Antibody replacements against a Vibrio ribosomal subunit interface protein

The target, ribosomal subunit interface protein from an unclassified Vibrio (possibly one domain of it): MKITSKNIEITPSMVELIEEKVAHINHYFPYVESSTCHIVYHASYGEFDVDLNVHVEQQSFFVKHSSISFHSAVIESFHALEHKLEKNKTKHSIKHQNHHVHTDTDTDTDTDTDTDTDTDTE

The starting antibody Fv, numbered sequentially along each chain: VH: QVHLEESGGGLVKPGGSLRLSCVASGFIILDQGMSWIRQAPGKGLEWLSYIQFGVKEPSNADSMKGRFTISRDNARSSLYLQVHSLRVEDTAVYYCARDMDPYSPDGGVLAHWGQGTLVTVSS VL: QSALTQPPSASGTPGQRVTISCSGSSSNIGKRGAHWYQQLPGTAPKLLIYSDNKRPSGVPDRFSGSRSGTSASLAISGLRSEDEADYYCAAFGDGDTPYVFGTGTKVTVL

Modelled complex:
Amino acid sequence: MKITSKNIEITPSMVELIEEKVAHINHYFPYVESSTCHIVYHASYGEFDVDLNVHVEQQSFFVKHSSISFHSAVIESFHALEHKLEKNKTKHSIKHQNHHVHTDTDTDTDTDTDTDTDTDTE
Amino acid sequence: QVHLEESGGGLVKPGGSLRLSCVASGFIILDQGMSWIRQAPGKGLEWLSYIQFGVKEPSNADSMKGRFTISRDNARSSLYLQVHSLRVEDTAVYYCARDMDPYSPDGGVLAHWGQGTLVTVSS
Amino acid sequence: QSALTQPPSASGTPGQRVTISCSGSSSNIGKRGAHWYQQLPGTAPKLLIYSDNKRPSGVPDRFSGSRSGTSASLAISGLRSEDEADYYCAAFGDGDTPYVFGTGTKVTVL
Repeated sequence: MKITSKNIEITPSMVELIEEKVAHINHYFPYVESSTCHIVYHASYGEFDVDLNVHVEQQSFFVKHSSISFHSAVIESFHALEHKLEKNKTKHSIKHQNHHVHTDTDTDTDTDTDTDTDTDTE
Repeated sequence: QVHLEESGGGLVKPGGSLRLSCVASGFIILDQGMSWIRQAPGKGLEWLSYIQFGVKEPSNADSMKGRFTISRDNARSSLYLQVHSLRVEDTAVYYCARDMDPYSPDGGVLAHWGQGTLVTVSS
Repeated sequence: QSALTQPPSASGTPGQRVTISCSGSSSNIGKRGAHWYQQLPGTAPKLLIYSDNKRPSGVPDRFSGSRSGTSASLAISGLRSEDEADYYCAAFGDGDTPYVFGTGTKVTVL
């Protein structure tokens, strides 16, 4: 996962926590082709924004959560992402697509979404 | 293995300025929440400033920080406190401290403290 | 921002139980809980209790903490002469006041 930030430098502990959550996503959703995480720190009110954008097959999923706790912002964002991925997996119905479904992920499924409801790629 | 060592204290006249240093070892200082705390002789603990993990130089915006400016240099494993316009009431032992787990919802615990450095402000 | 309120002193004889109260608000103790520090004479503070009732490694189990709403309590069971120290509660606040200390309690062993 690419990790970028604004108003805060990316620390080893940030990377460790985010990569742990990415590993969980990759275990349950092995079709994830690319993923980005953007962290913004708002010093004036002490909040972290954690924005996730994930590309799976022909679709992109975007979530954004904010908290005064970095851990909570990360956890809530990854929970929301997992919820969206579960919803998409159920909508497509077949769990058996795991066997060599990798060939189906050759499709460029970049979507121009960056909202929580219907997402587009930037 | 975690160690914090303050320095830069001493005798200074009112109106002067001082830069306190805290050298850290056993951890990556950028990765932690860090604080400066002081204690005037015979008095309680007073929190002076906090620097969030991943922040090298907090925003300059602030009347909120008053006469104290906190910063860190990750390459030198050091935390700094710049104190301006010193007054007699600024006479205290100054401590640096490390947040136990600044990334957790239960963060804000000062688990590791230095030995302190004495600042005496006297004419 | 306001300091957390503690009694200025407490005392007991060896073997007794001593308790120290700490009063805060819904924006600090009530929201994030309380922590306790011990300061022996002439030394730096040391973390004693965190997150209301958790002990770091090396702190004896005769030290215990609790919280009810916006108030916290430290208890020292089996009081010993080496427990004679100043004790401070602390809490994170919300937003612009991330950390506040209590006024401090001097424990005297009689």

All structures and effects here are computed predictions, untested by experiment.

What does heavy Phe53Leu + heavy Ser104Thr + light Thr97Asn do to the starting design? Heavy Phe53 packs against target Ile8, Met14, Phe48 and Phe70, heavy Ser104 grazes target Ser69 and His71, and light Thr97 has no steady contact.

Prediction: The mutant is predicted to be severely damaging. No reliable pose emerges, so the contacts cannot explain the loss.

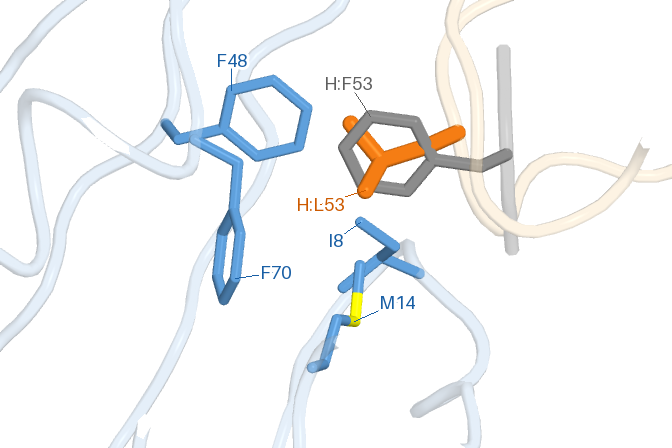
Heavy Phe53Leu beside target Ile8, Met14, Phe48 and Phe70, with the old side chain gray, the new orange and the target blue. Each close-up shows one of several predicted models, with close polar atoms joined by dashes; the text goes by what most predictions agree on, which may be fewer bonds.

How does heavy Asp31Ile + heavy Gly54Glu fare? Heavy Asp31 hydrogen-bonds to target Thr11 and Ser13, while heavy Gly54 pairs backbone to backbone with target Glu9.

Prediction: Severe damage is predicted, and the model cannot place the antibody confidently. Isoleucine's side chain cannot hydrogen-bond, and glutamate might crowd or repel target Glu9. The starting design remains the running best.

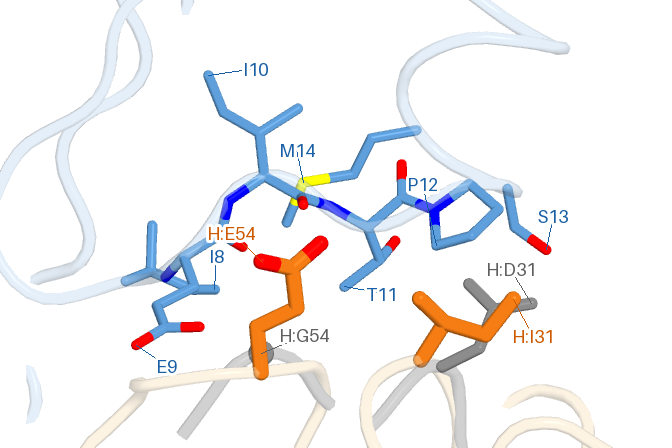
Heavy Asp31Ile and Gly54Glu overlaid on the earlier pose, beside target Ile8 through Met14.

What about heavy Ile28Leu + light Gly95His? Heavy Ile28 only brushes target Pro12, and light Gly95 makes no lasting contact.

Prediction: This pair is predicted to be advantageous and becomes the running best. Heavy Leu28 rests against target Pro12, while light His95 packs against target Tyr45 and hydrogen-bonds to its backbone. Either added contact could contribute.

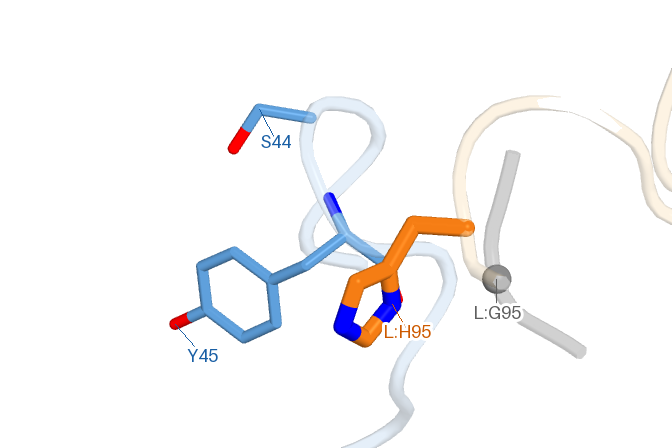
Light Gly95His beside target Ser44 and Tyr45.

What follows from heavy Gly54Phe + light His95Leu? These positions hold the backbone bonds to target Glu9 and Tyr45, respectively.

Prediction: The change is predicted to be highly damaging, with no trustworthy pose. As with glutamate earlier, a side chain at heavy 54 may obstruct the close backbone approach, though neither replacement is tried alone.

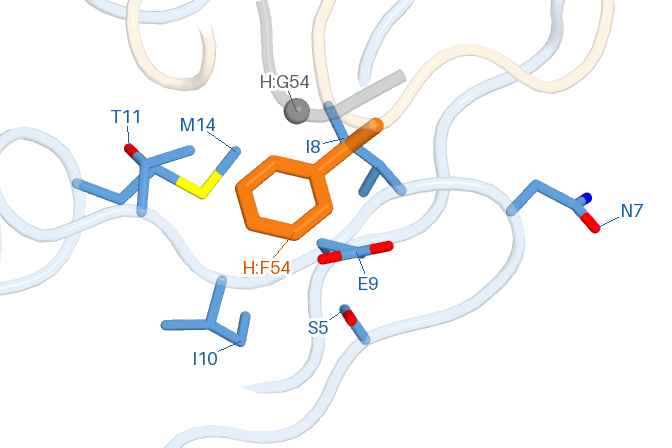
Heavy Gly54Phe overlaid on the earlier pose, near target Ile8, Glu9, Ile10 and Thr11.

How does the running best respond to heavy Leu30Gln + heavy Gln52Tyr + heavy Pro102Gln? Heavy Leu30 starts out against target Glu9, heavy Gln52 lies against target Tyr41 and Phe48, and heavy Pro102 has no steady partner.

Prediction: The trio is predicted to be severely damaging and leaves the pose uncertain. Tyrosine could crowd the target's aromatic rings, or losing proline could loosen CDR-H3, but no contacts are available to decide.

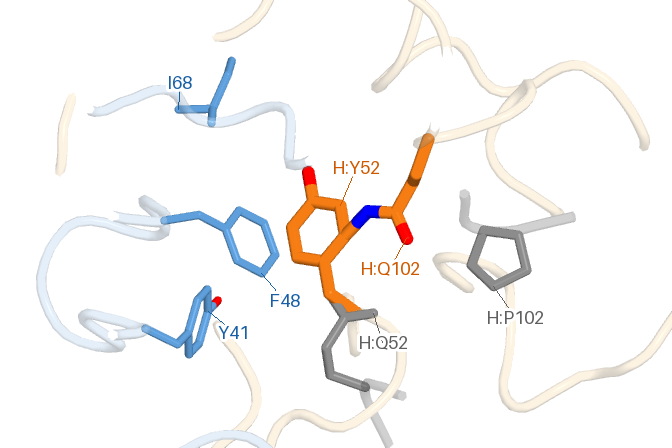
Heavy Gln52Tyr and Pro102Gln, with target Tyr41, Phe48 and Ile68.

What happens with heavy Leu28Arg + heavy Tyr103Leu? Heavy Leu28 touches target Pro12, and heavy Tyr103 hydrogen-bonds to target Thr11 while packing against Ser13, Met14 and Phe70.

Prediction: Together they are predicted to be damaging. Heavy Arg28 scarcely reaches target Pro12, while heavy Leu103 meets target Ser13 and Leu17 and makes a backbone bond to His71. Heavy Asp31 loses its hydrogen bonds to target Thr11 and Ser13, a plausible cause of the decline.

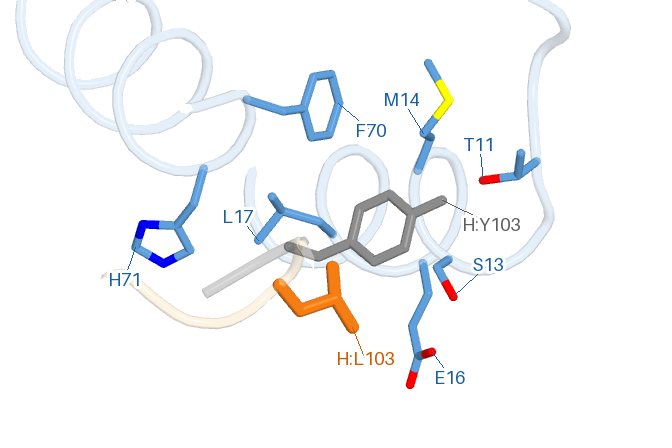
Heavy Tyr103Leu among target Thr11, Ser13, Met14, Leu17, Phe70 and His71.

And heavy Tyr103Leu + heavy Gly107Val + light Thr97Asn? Heavy Tyr103 again starts against target Thr11, Ser13, Met14 and Phe70, and the other two have no steady contacts.

Prediction: An advantageous effect is predicted, and all three enter the running best. Heavy Leu103 packs against target Ser13 and Leu17, heavy Val107 reaches target Ile68 and Ser69, and light Asn97 stays uninvolved. Heavy Pro105 gains a backbone bond to target Ser69, although heavy Lys56 loses its salt bridge to target Glu9. The added nonpolar packing and retained heavy Asp31 bonds may explain the contrast with the previous mutant.

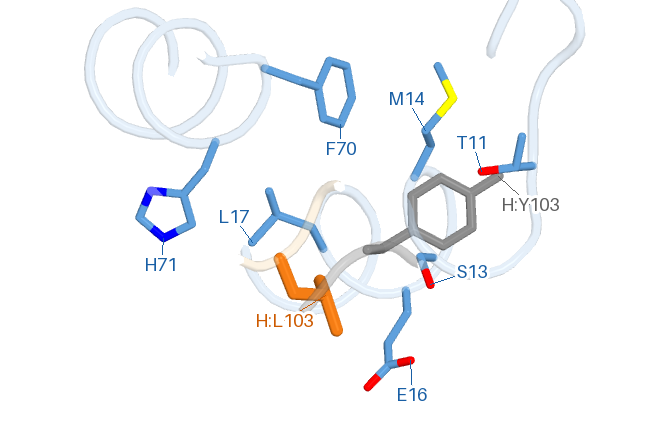
Heavy Tyr103Leu with target Thr11, Ser13, Met14, Leu17, Phe70 and His71.

What comes of heavy Leu28Ile + heavy Gln32Phe + heavy Phe53Leu? Heavy Leu28 touches target Pro12, heavy Gln32 has no steady partner, and heavy Phe53 lies among target Ile8, Met14, Phe48 and Phe70.

Prediction: This set is predicted to be advantageous and becomes the running best. Heavy Ile28 keeps target Pro12, heavy Leu53 keeps target Met14 and Phe48, and heavy Phe32 makes no steady contact. Backbone-directed hydrogen bonds appear from heavy Gln52 to target Ile68 and from heavy Leu103 to target His71, suggesting that the loops settle better. Since Phe53Leu also occurs in the first mutant, its effect probably depends on its companions.

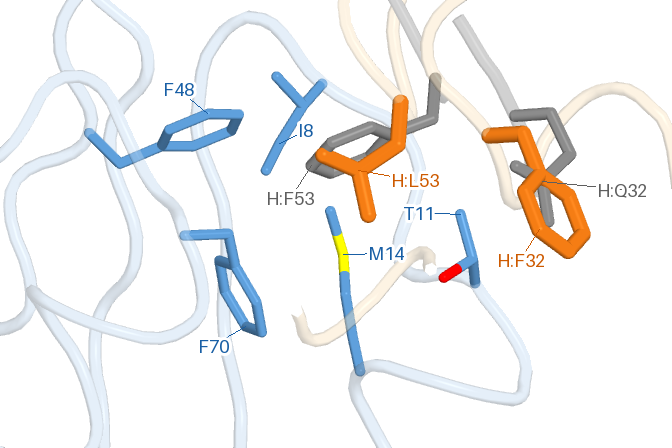
Heavy Phe53Leu and Gln32Phe near target Ile8, Thr11, Met14, Phe48 and Phe70.

What is the effect of heavy Ser104Thr + light His95Gly? Heavy Ser104 makes a backbone bond to target Ser69, and light His95 packs against target Ser44 and Tyr45.

Prediction: The pair is predicted to be tolerated, with little change, and is not kept. Heavy Thr104 only grazes target Ser69 and His71, and light Gly95 loses contact. A new bond from heavy Gln52 to the backbone of target Gly46 may compensate, but the histidine appears dispensable here.

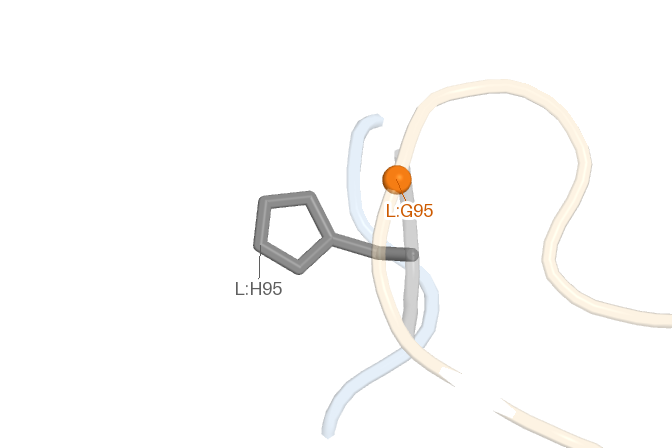
Light His95Gly, with the old binder overlaid on the new pose and no target residue near enough to draw.

Where does heavy Leu53Ile + light Arg32Leu lead? Heavy Leu53 touches target Met14 and Phe48, and light Arg32 touches target Ile68.

Prediction: Both are predicted to be tolerated together, without gain, so the running best stands. Each keeps its partners, suggesting that nonpolar packing suffices at these sites. Heavy Ser104 loses its bond to target Ser69, and heavy Val107 leaves target Ile68.

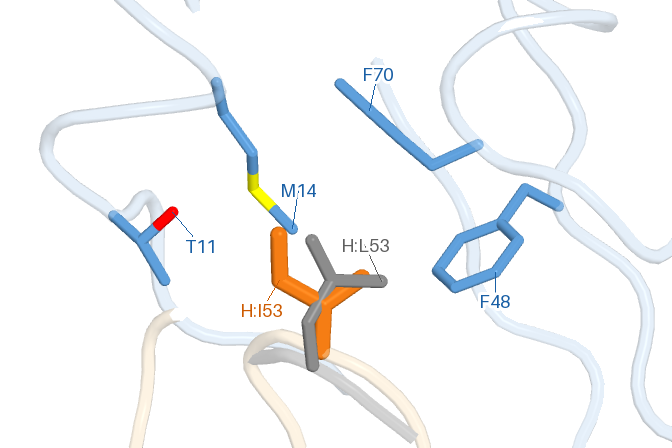
Heavy Leu53Ile with target Thr11, Met14, Phe48 and Phe70.

How about heavy Leu30Tyr + heavy Ser59Thr + light Gly93Arg? Heavy Leu30 packs against target Glu9 and Thr11, while heavy Ser59 and light Gly93 skim target Ala43 and Ile68, respectively.

Prediction: This combination is predicted to be damaging. Heavy Tyr30 trades target Glu9 for Pro12, the other two remain marginal, and heavy Ser104 loses its bond to target Ser69. The larger ring may fit this stretch less well.

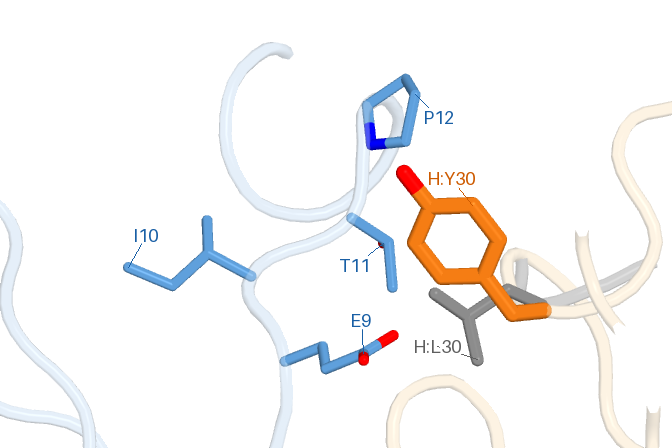
Heavy Leu30Tyr beside target Glu9, Ile10, Thr11 and Pro12.

What does heavy Leu30Ile + heavy Asp31Ala + heavy Pro102Leu bring? Heavy Leu30 touches target Glu9 and Thr11, heavy Asp31 bonds to target Thr11 and Ser13, and heavy Pro102 rests on target Ser13.

Prediction: The model predicts a severely damaging effect. Heavy Ile30 keeps only target Glu9, heavy Leu102 still touches target Ser13, and heavy Ala31 loses contact altogether. CDR-H3 also gives up contacts with target Ser69 and His71. The missing carboxylate is the likeliest cause, since alanine cannot replace its hydrogen bonds.

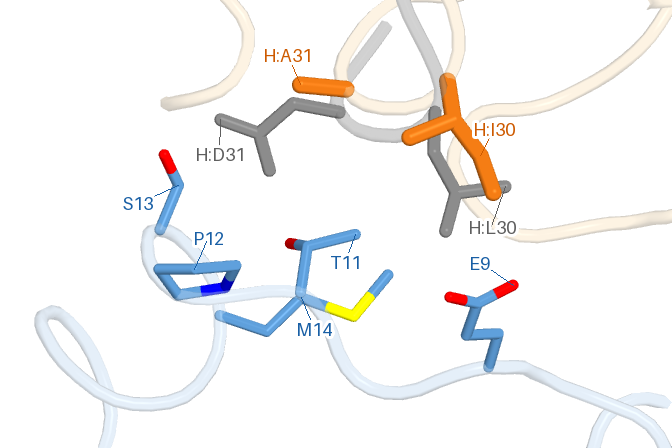
Heavy Asp31Ala and Leu30Ile near target Glu9, Thr11, Pro12 and Ser13.

How does heavy Leu30Asn + heavy Asp31His + heavy Val55Leu compare? The first two positions contact target Glu9, Thr11 and Ser13, and heavy Val55 packs against target Tyr41.

Prediction: It is predicted to be highly damaging, and no dependable pose forms. Histidine is polar but may lack the shape and charge that suit aspartate to the target's hydroxyls, though the other replacements could share the blame.

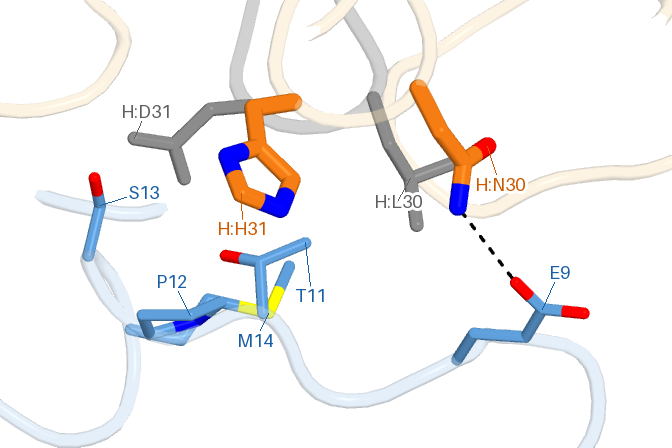
Heavy Asp31His and Leu30Asn near target Glu9, Thr11, Pro12 and Ser13.

What results from heavy Leu30Ser + heavy Ser104Asp + light Phe92Asn? Heavy Leu30 lies against target Glu9 and Thr11, heavy Ser104 bonds to target Ser69, and light Phe92 packs against target Ile68.

Prediction: A severely damaging outcome is predicted. Heavy Ser30 merely brushes target Thr11, heavy Asp104 skims target His71, and light Asn92 loses contact. Heavy Gln52 also loses its bond to target Ile68. Exchanging nonpolar side chains for smaller polar ones probably strips packing from both sides of the site.

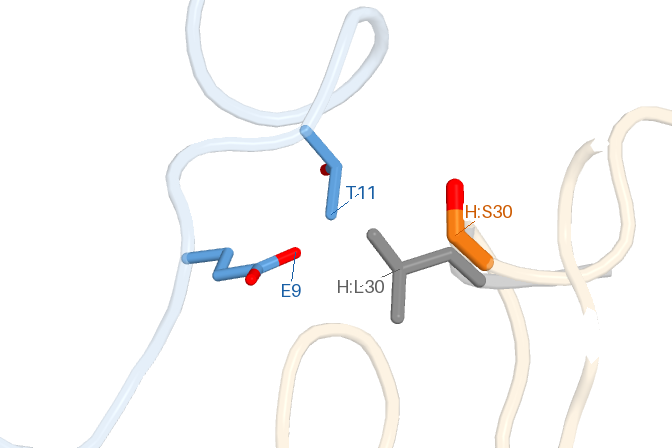
Heavy Leu30Ser beside target Glu9 and Thr11.

The overall best carries heavy Gln32Phe + heavy Phe53Leu + heavy Tyr103Leu + heavy Gly107Val + light Gly95His + light Thr97Asn. It is predicted to be far better than the start, with moderate confidence in its interface.

Its sequence: VH: QVHLEESGGGLVKPGGSLRLSCVASGFIILDFGMSWIRQAPGKGLEWLSYIQLGVKEPSNADSMKGRFTISRDNARSSLYLQVHSLRVEDTAVYYCARDMDPLSPDVGVLAHWGQGTLVTVSS VL: QSALTQPPSASGTPGQRVTISCSGSSSNIGKRGAHWYQQLPGTAPKLLIYSDNKRPSGVPDRFSGSRSGTSASLAISGLRSEDEADYYCAAFGDHDNPYVFGTGTKVTVL

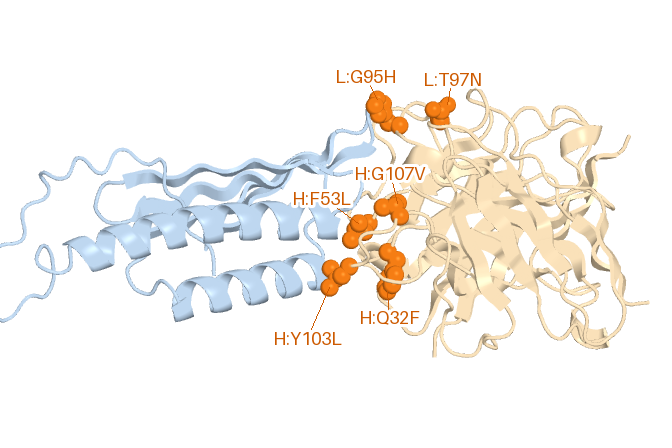
The final complex, with the target pale blue, the binder pale orange and side chains differing from the start as orange spheres.

For this target, the predictions favor aspartate at heavy 31 to hydrogen-bond with target Thr11 and Ser13, leucine at heavy 30 against target Glu9 and Thr11, and glycine at heavy 54 for backbone pairing with target Glu9. Aliphatic side chains suit heavy 53 against target Met14 and Phe48, heavy 103 against target Leu17, and heavy 107 against target Ile68. They also favor keeping heavy Gln52 and light Phe92 near target Ile68, along with CDR-H3's backbone bonds to target Ser69 and His71, while light 32 and 95 appear more forgiving. Losing the heavy 31 carboxylate, adding bulk at heavy 54 and replacing heavy Leu30 are disfavored, although each is seen only alongside other replacements.